Designing a nanobody against an AbiEi antitoxin

A phenylalanine sits beside a proline in a loop of the target, a transcriptional regulator of the AbiEi antitoxin family from a type IV toxin-antitoxin system. Lysines, an arginine and several helical stretches share the site. All structures and effects on binding here come from computer prediction, and none is measured.

Target sequence: MYKIRNTDKQKILLQTDQRIFKTSDLALLWDIQNRNTLTKTIQRYIDRGILFRIYKGLYSTLPVEDLNKYEVGCAIGGPFSYISAETILAKEGIIFQDIKKITLFGKKQKEITIGDTTYLCRYLNDRFLLNRAGINDNKGYSVATVQRALADLRHINPKFFVDNNLSIREKEVNNLSKEIGYNDSSK

Starting nanobody: EVQLVESGGGLVQPGGSLRLSCAASGFSVSVRTMAWFRQAPGKEREFVAESDEEGDTSYGASVVGRFTMSRDDSKNTVYLQMNSLRAEDTAVYYCAAFRGLFRTLSYLYWGQGTLVTVSS

Modelled complex:
Amino acid sequence: MYKIRNTDKQKILLQTDQRIFKTSDLALLWDIQNRNTLTKTIQRYIDRGILFRIYKGLYSTLPVEDLNKYEVGCAIGGPFSYISAETILAKEGIIFQDIKKITLFGKKQKEITIGDTTYLCRYLNDRFLLNRAGINDNKGYSVATVQRALADLRHINPKFFVDNNLSIREKEVNNLSKEIGYNDSSK
Amino acid sequence: EVQLVESGGGLVQPGGSLRLSCAASGFSVSVRTMAWFRQAPGKEREFVAESDEEGDTSYGASVVGRFTMSRDDSKNTVYLQMNSLRAEDTAVYYCAAFRGLFRTLSYLYWGQGTLVTVSS
Repeated sequence: MYKIRNTDKQKILLQTDQRIFKTSDLALLWDIQNRNTLTKTIQRYIDRGILFRIYKGLYSTLPVEDLNKYEVGCAIGGPFSYISAETILAKEGIIFQDIKKITLFGKKQKEITIGDTTYLCRYLNDRFLLNRAGINDNKGYSVATVQRALADLRHINPKFFVDNNLSIREKEVNNLSKEIGYNDSSK
Repeated sequence: EVQLVESGGGLVQPGGSLRLSCAASGFSVSVRTMAWFRQAPGKEREFVAESDEEGDTSYGASVVGRFTMSRDDSKNTVYLQMNSLRAEDTAVYYCAAFRGLFRTLSYLYWGQGTLVTVSS
């Protein structure tokens, strides 16, 4: 039986739901195990305008300005990262924040500016990061509910205060915090 | 078939050092994110270290500054150098590899683990 992984690497990229690819994604999609071959193939596709480099190791099929910012953020933040904190509170009208700043949680602290947008990924211990309560997973990114975003912010800043009247939502936030394991009673 | 085989575990005194190895087969470590996790008896699995295919590393808060992850692409192997070991580092250490596409596939393979005991 004729079994070719695909001699049209461009078609594979266009048929994938994802617009942003790590080097390891391209290796998997193109079935390339040799690093030098992979690097040369990636560079050829950049030279042809099929791929765009976001930074070393991260590529897209669209120019940076055309990319979904949540997708870019989660690619920077790595596996299990999700949009949360100030970005979600601002989206819900609870606080005001510069539209050019995207906040998320992930496995390591990282701040990077891509184009005119600054991405701030805060560290979250795996115990909490892998607990997906209050997180909606999409293709290429994940987004916290407002309850999760509040719980996350209070976890890293216990004195975080929202001057809106959120009394009805406080019980939901507290219940979610307990489910995640935040603010354990060992204090 | 994908296999990850850890080795190098053993008994070591507090303050000592140990180097773990993870030999991979069925894929090239040079194009994969690789990681170390650990699990102490009665505790949840804890992230220790990761190294992506570009050589960028990150560490869990409990080990940063004491542990170093590295790769040898020619041997298809990753390492965990553990220095200044403490009793709290006693655990089974697991090598893991991301297999799937970023965010769309199941993406961890696990080794069988190697036991590290830090005891005087």

Numbering runs sequentially along each chain, with no antibody scheme. Every change is in the nanobody, whose three binding loops are CDR1, CDR2 and CDR3. Each mutant is built on and compared with the reference, the best design so far.

What does p.Thr33Gln/p.Asp56Glu/p.Ser58Ala/p.Phe102Tyr do to the starting design? Thr33 in CDR1 has no steady contact, Asp56 and Ser58 in CDR2 graze target Lys108, and Phe102 in CDR3 rests on target Lys22, Asp25 and Ala75. The mutant is expected to be a stronger binder and becomes the reference. Glu56 forms salt bridges with target Lys108 and Lys110, while Tyr102 lies against target Lys22, Gly78 and Pro79. Glutamate's longer reach may help, though no change is isolated.

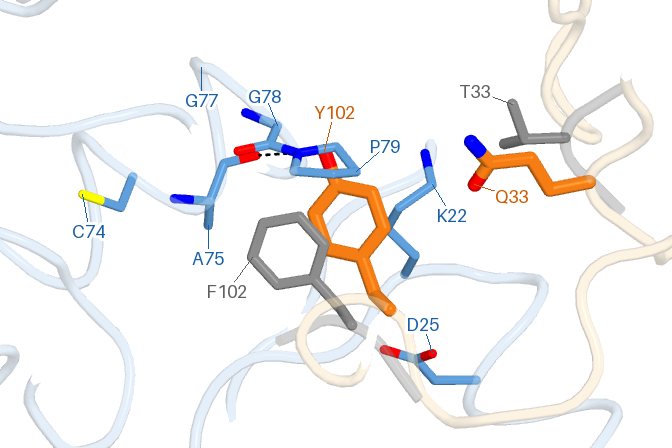
Changes p.Phe102Tyr/p.Thr33Gln near target Lys22, Asp25 and Pro79, with old side chains gray, new ones orange and target residues blue. Each close-up shows one of several predicted models, with close polar atoms joined by dashes; the discussion ignores those that don't recur across predictions.

How does p.Gln33Ala/p.Glu56Asp/p.Tyr102Leu/p.Tyr107Leu fare? Gln33 brushes target Lys22 and Ser24, Glu56 and Tyr102 make the contacts just described, and Tyr107 has no steady partner. These changes are predicted to weaken binding. Asp56 bridges only to target Lys108, and Leu102 merely grazes target Lys139. Losing a charge pair and the ring's packing could both contribute.

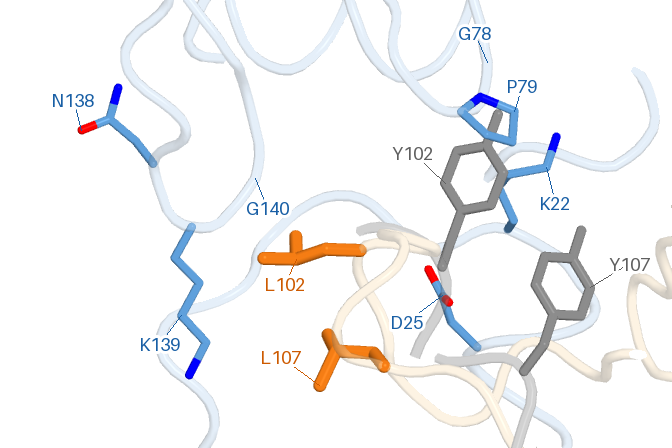
Changes p.Tyr102Leu/p.Tyr107Leu, with target Lys22, Pro79 and Lys139.

What about p.Ser28Thr/p.Glu53Asp? Ser28 in CDR1 touches target Gln33 and hydrogen-bonds to it through its own backbone. Glu53 in CDR2 pairs with target Lys22 and hydrogen-bonds to target Thr23, Ser24 and Arg35. Predicted binding is greatly impaired, and no reliable complex emerges. Aspartate, one carbon shorter, may struggle to serve all those partners, but the threonine could also be responsible.

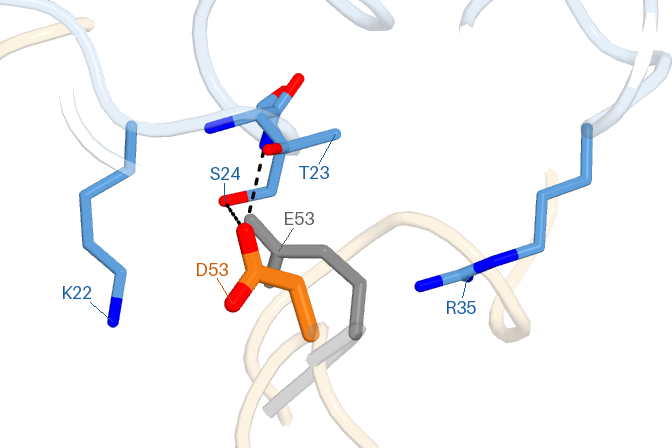
Change p.Glu53Asp among target Lys22, Thr23, Ser24 and Arg35.

What follows from p.Phe27Tyr/p.Ser28Thr/p.Thr57Ser/p.Leu101Val? Phe27 and Ser28 meet target Gln33, the former only lightly. The backbone of Thr57 bonds to target Lys108, and Leu101 lies on target Asp25 and Leu29. The mutant is expected to be a far weaker binder, with no dependable placement. Thr28 recurs, making it a suspect, although valine may also reach less surface than leucine.

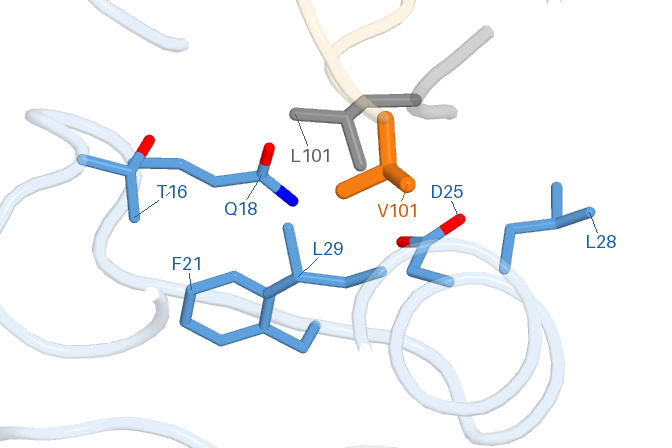
Change p.Leu101Val near target Asp25, Leu28 and Leu29.

How does binding respond to p.Phe27His/p.Leu105Met? Phe27 skims target Gln33, and Leu105 in CDR3 sits against target Phe80, the loop phenylalanine. The pair is predicted to weaken binding sharply, leaving the docking uncertain. Such modest contacts hardly explain this. Perhaps Phe27 supports the shape of CDR1, or leucine fits the target's ring better than flexible methionine.

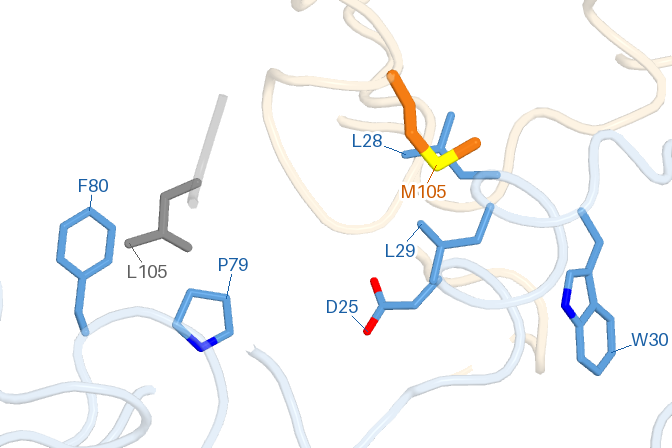
Change p.Leu105Met overlaid on the reference complex, with target Pro79 and Phe80.

What happens with p.Glu54Lys/p.Ala58Leu? Glu54 in CDR2 forms a salt bridge with target Arg35, hydrogen-bonds to target Thr23 and touches target Gly57. Ala58 just reaches target Lys107. A much weaker binder is expected, and its position on the target is unresolved. Lysine would face arginine with a like charge, a plausible cause, though the bulkier leucine may add crowding.

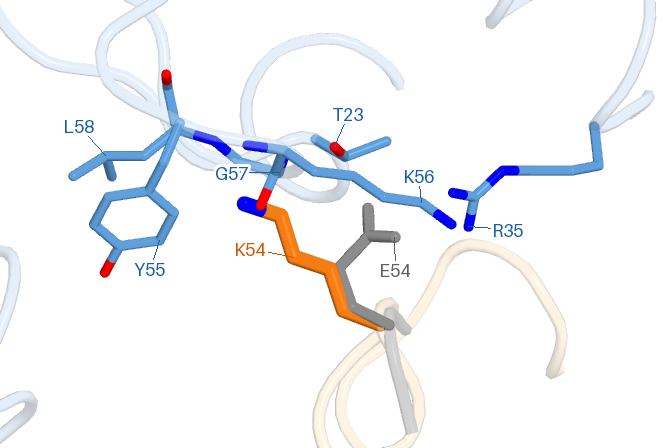
Change p.Glu54Lys overlaid on the reference complex, with target Thr23, Arg35 and Gly57.

And p.Glu54Asp/p.Gly100Ile? Glu54 again starts out paired with target Arg35, while Gly100 in CDR3 makes faint contact with target Leu28. These changes are predicted to impair binding severely, and no trustworthy arrangement appears. Charge is preserved, so position 54 may need length too. Alternatively, isoleucine may forbid a backbone bend that glycine allows.

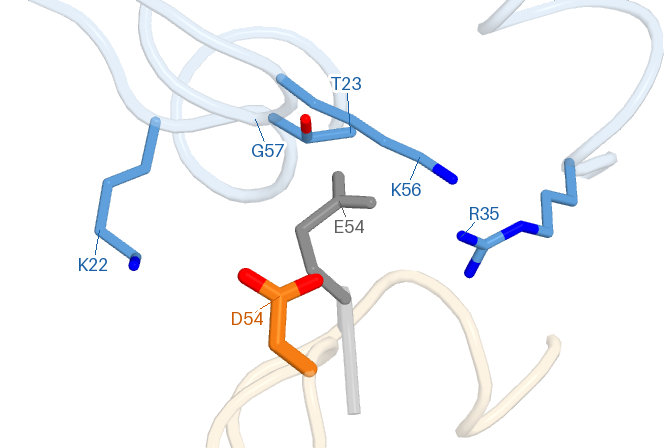
Change p.Glu54Asp beside target Thr23, Arg35 and Gly57.

What is the effect of p.Gln33Ser/p.Glu53His? The nanobody's Gln33 lightly touches target Lys22 and Ser24, both also partners of Glu53. Binding is predicted to weaken greatly, with no settled binding mode. Histidine lacks the negative charge that suits the lysine and probably cannot reproduce the carboxylate's hydrogen bonds. The serine's share is unknown.

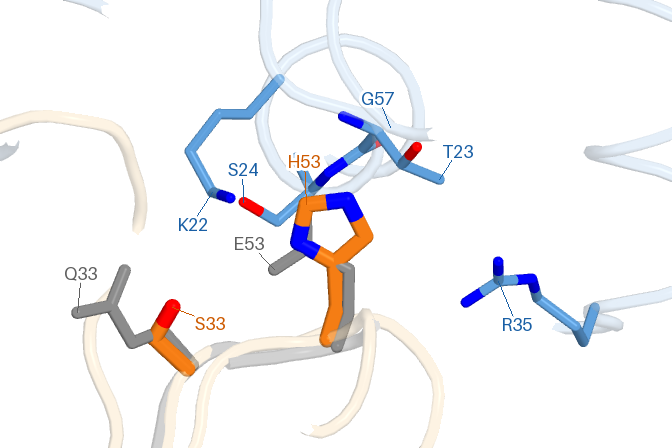
Changes p.Glu53His/p.Gln33Ser overlaid on the reference complex, with target Lys22, Ser24 and Arg35.

Where does p.Ser28Leu/p.Ser30Tyr lead? These CDR1 serines use their backbones to bond to target Gln33 and Arg35, respectively. The mutant is expected to be a far weaker binder and cannot be docked with confidence. Backbone bonds require a close approach, which larger side chains may obstruct.

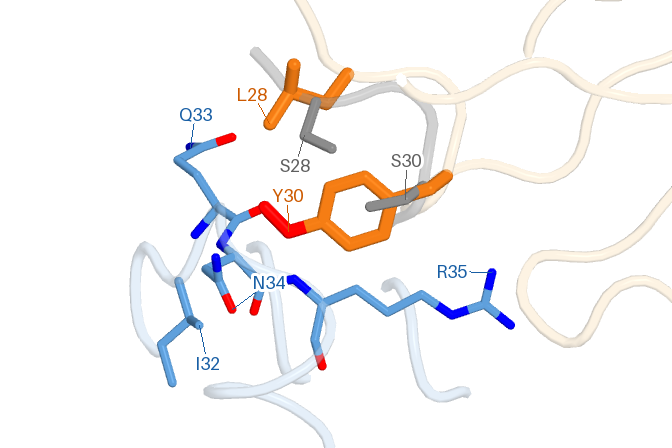
Changes p.Ser30Tyr/p.Ser28Leu along target Gln33, Asn34 and Arg35.

How does p.Glu53Asp/p.Leu105Pro compare? Glu53 holds its network around target Lys22, Thr23 and Ser24, and Leu105 leans on target Phe80. The combination is predicted to impair binding heavily. Asp53 keeps the salt bridge but loses target Thr23, and Pro105 touches target Phe80 and Arg132. CDR3 gains contacts, yet the nanobody's Asp52, Glu56 and Thr57 lose links to target Lys22, Lys110 and Lys108, respectively. This suggests that CDR2 shifts.

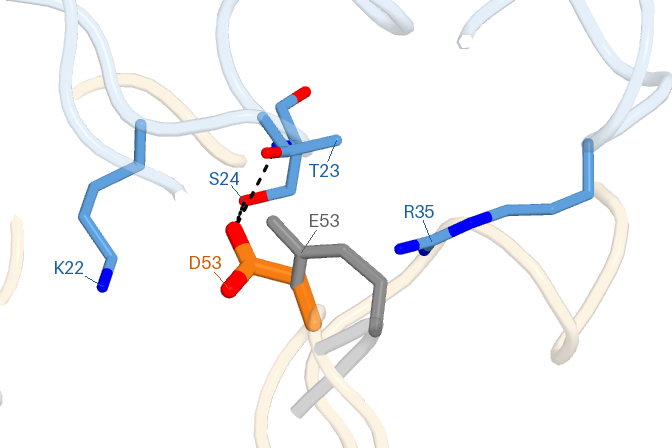
Change p.Glu53Asp with target Lys22, Thr23, Ser24 and Arg35.

What comes of p.Arg32Gly/p.Leu105Gly? Arg32 in CDR1 grazes target Gln33, and Leu105 covers part of target Phe80. A far weaker binder is expected, with no convincing complex. Glycine offers the ring no side chain to rest against, and the substitutions may loosen both loops.

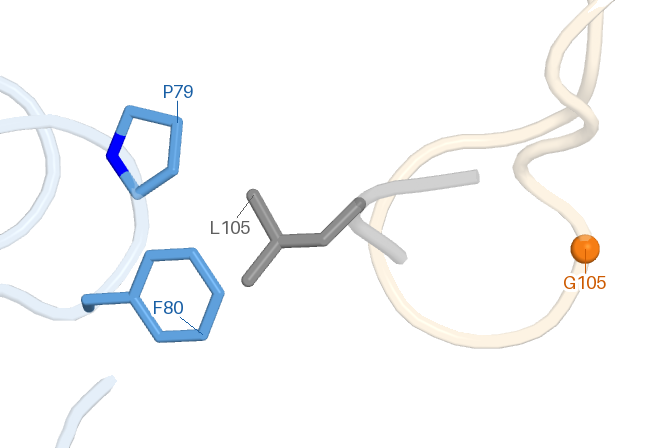
Change p.Leu105Gly overlaid on the reference complex, with target Pro79 and Phe80.

What does p.Ser30Ile/p.Leu101Lys bring? The backbone of Ser30 bonds to target Arg35, and Leu101 contacts target Asp25 and Leu29. The changes are predicted to weaken binding drastically, and the pose is undetermined. Although lysine could pair with the aspartate, its charge may be unwelcome beside the target's leucines. Isoleucine may also crowd CDR1.

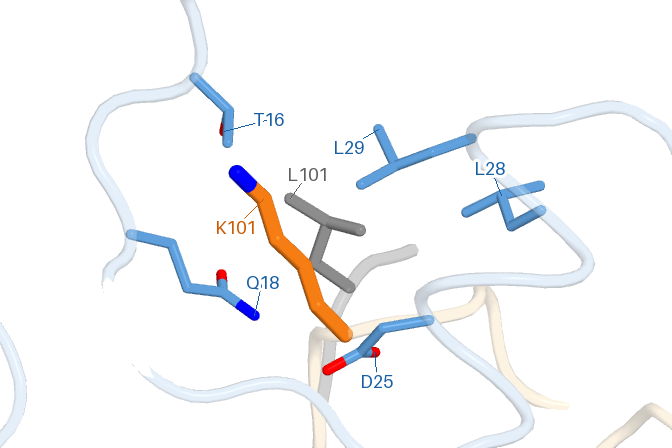
Change p.Leu101Lys overlaid on the reference complex, with target Asp25, Leu28 and Leu29.

How about p.Glu53Asp/p.Arg103Asn? Glu53 pairs with target Lys22, and Arg103 in CDR3 hydrogen-bonds to the backbone of target Gly78. Predicted binding is much weaker. Asp53 loses the salt bridge, Asn103 only skims the target's Phe80 region, and the nanobody's Asp52, Glu56 and Thr57 shed the same links as with p.Glu53Asp/p.Leu105Pro. The repetition points toward the shortened acid, though it is never tested alone.

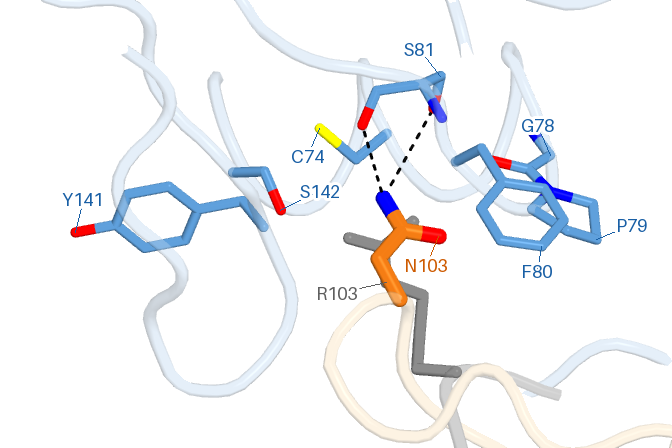
Change p.Arg103Asn near target Gly78, Pro79, Phe80 and Ser81.

What results from p.Glu50Asp/p.Arg103Thr? Glu50 in CDR2 forms a salt bridge with target Lys107, and Arg103 bonds to target Gly78. This pair is predicted to improve binding, and the mutant becomes the reference. Asp50 retains the bridge, while Thr103 lightly touches target Pro79 and Phe80. The nanobody's framework residue Phe37 now meets target Phe80, and its Leu101 trades target Leu29 for Ala75, gaining a backbone bond to target Asp25. The smaller side chains may let the surfaces settle together differently.

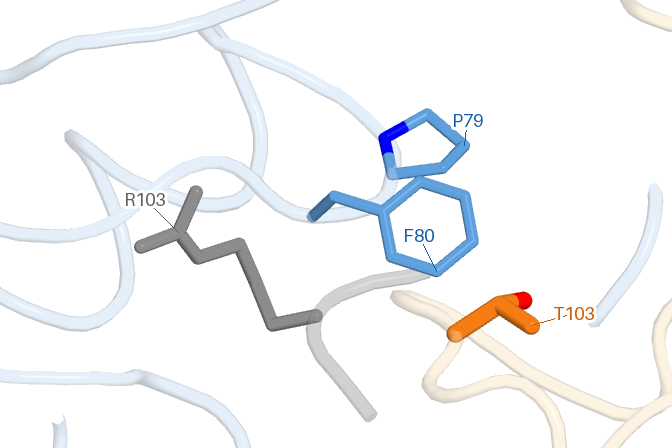
Change p.Arg103Thr with the two nanobodies superimposed, beside target Pro79 and Phe80.

What does p.Thr57Val/p.Leu101Phe/p.Tyr102His/p.Thr103Arg do? Thr57 bonds to target Lys108, and Leu101 now rests on target Ile20, Lys22 and Ala75. Tyr102 lies on target Lys139 and Gly140, and Thr103 brushes target Pro79 and Phe80. Predicted binding is essentially unchanged, so the reference stays. Val57 keeps the backbone bond, Phe101 moves to target Gln18 and Leu29, His102 retains target Lys139, and Arg103 pairs with target Asp25. Gains and losses may cancel, and arginine at 103 appears tolerable in this setting.

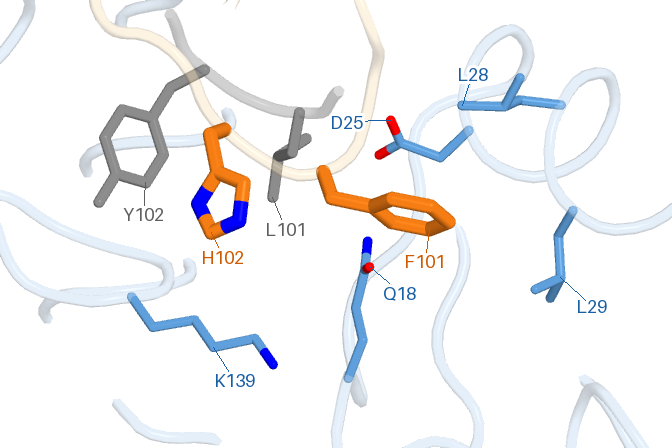
Changes p.Leu101Phe/p.Tyr102His with the two nanobodies superimposed, near target Gln18, Leu29 and Lys139.

What about p.Ser106Glu/p.Tyr107Gly? Neither of these CDR3 residues has a steady contact with the target. The mutant is expected to be a stronger binder and takes over as the reference. The new residues make no steady contact either, but the nanobody's Ala58 gains packing with target Lys108, and its Phe98 with target Phe80. Both contacts also appear in the preceding mutant without a net gain, so they cannot fully explain the result. An indirect effect on loop shape is possible.

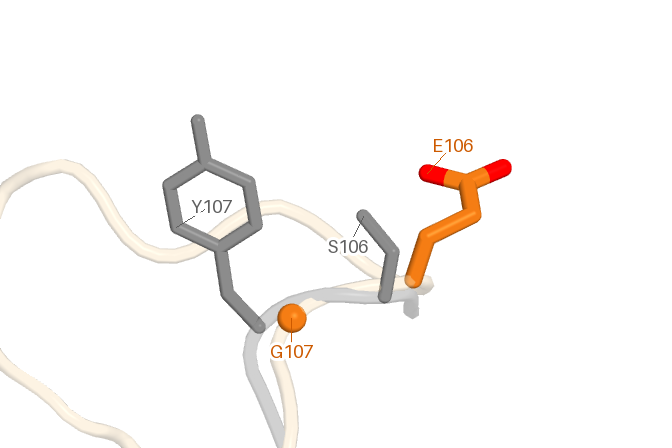
Changes p.Ser106Glu/p.Tyr107Gly, with no target residue near enough to draw.

How does p.Ser28Thr/p.Ser30Phe fare? Ser28 still bonds to target Gln33, while Ser30 now only grazes target Gln33 and Arg35. The pair is predicted to impair binding greatly. Phe30 spreads over target Gln33, Asn34 and Arg35, but Thr28 loses the backbone bond, and the nanobody's Val31 leaves target Ala27 and Arg35 for Ser24. The added bulk probably displaces CDR1.

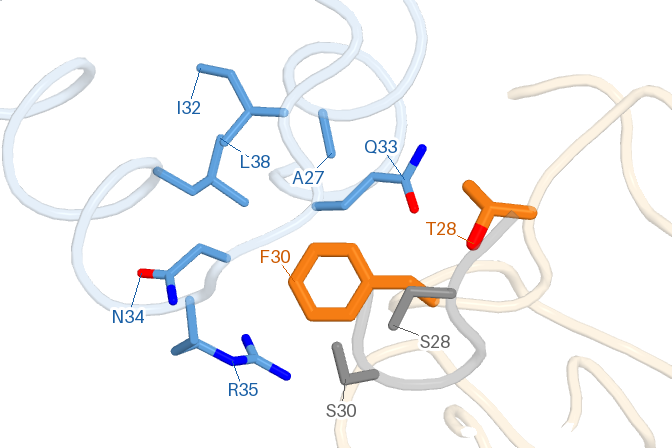
Changes p.Ser30Phe/p.Ser28Thr near target Gln33, Asn34 and Arg35.

What happens with p.Ser28Ala/p.Arg99Ser? Ser28 touches and bonds to target Gln33, and Arg99 in CDR3 skims target Leu28. Binding is predicted to stay about the same, and the reference is retained. Ala28 preserves both interactions, while Ser99 makes only light contacts. Small size at 28 therefore seems to matter more than the hydroxyl.

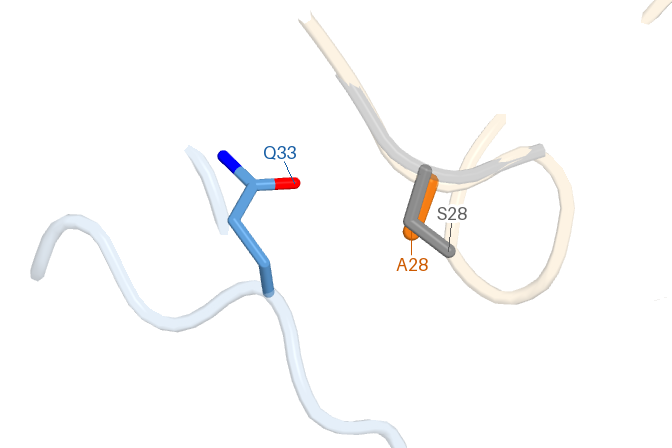
Change p.Ser28Ala beside target Gln33.

The best design overall carries p.Thr33Gln/p.Glu50Asp/p.Asp56Glu/p.Ser58Ala/p.Phe102Tyr/p.Arg103Thr/p.Ser106Glu/p.Tyr107Gly. It is expected to be a far stronger binder than the starting nanobody, and its interface is modelled with confidence.

Final nanobody: EVQLVESGGGLVQPGGSLRLSCAASGFSVSVRQMAWFRQAPGKEREFVADSDEEGETAYGASVVGRFTMSRDDSKNTVYLQMNSLRAEDTAVYYCAAFRGLYTTLEGLYWGQGTLVTVSS

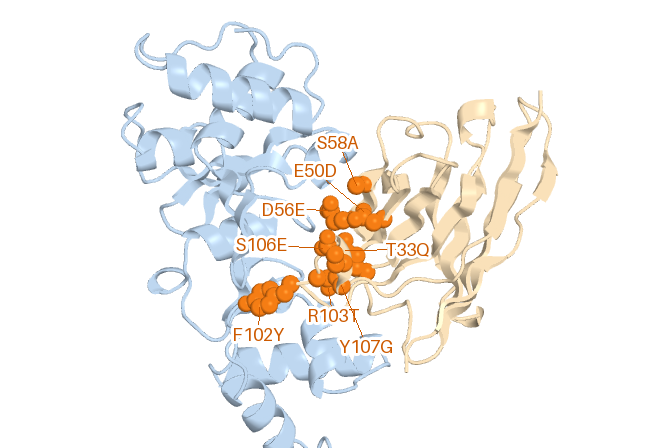
The whole final complex, with the target pale blue, the nanobody pale orange and side chains that differ from the start as orange spheres.

What does this target want from a binder? The predictions favor an acidic CDR2 facing its positive charges: Asp50 for target Lys107, Asp52 and Glu53 for target Lys22, and Glu54 for target Arg35. Full-length glutamates look preferable at 53 and 54, whereas position 50 accepts aspartate.

They also favor nonpolar cover for target Phe80, supplied by the nanobody's Phe37, Phe98 and Leu105. Position 101 suits a sizeable hydrophobic side chain, with leucine reaching target Ile20 and Ala75, and position 102 suits an aromatic ring. In CDR1, small residues at 28 and 30 seem to let the backbone approach target Gln33 and Val31 rest on target Ala27, Arg35 and Leu38.

The predictions argue against bulk or branching at 28 and 30, shortening or removing the acids at 53 and 54, lysine at 101, and replacing Phe27 or Leu105. Because every mutant combines changes, these preferences remain inferences about the individual positions.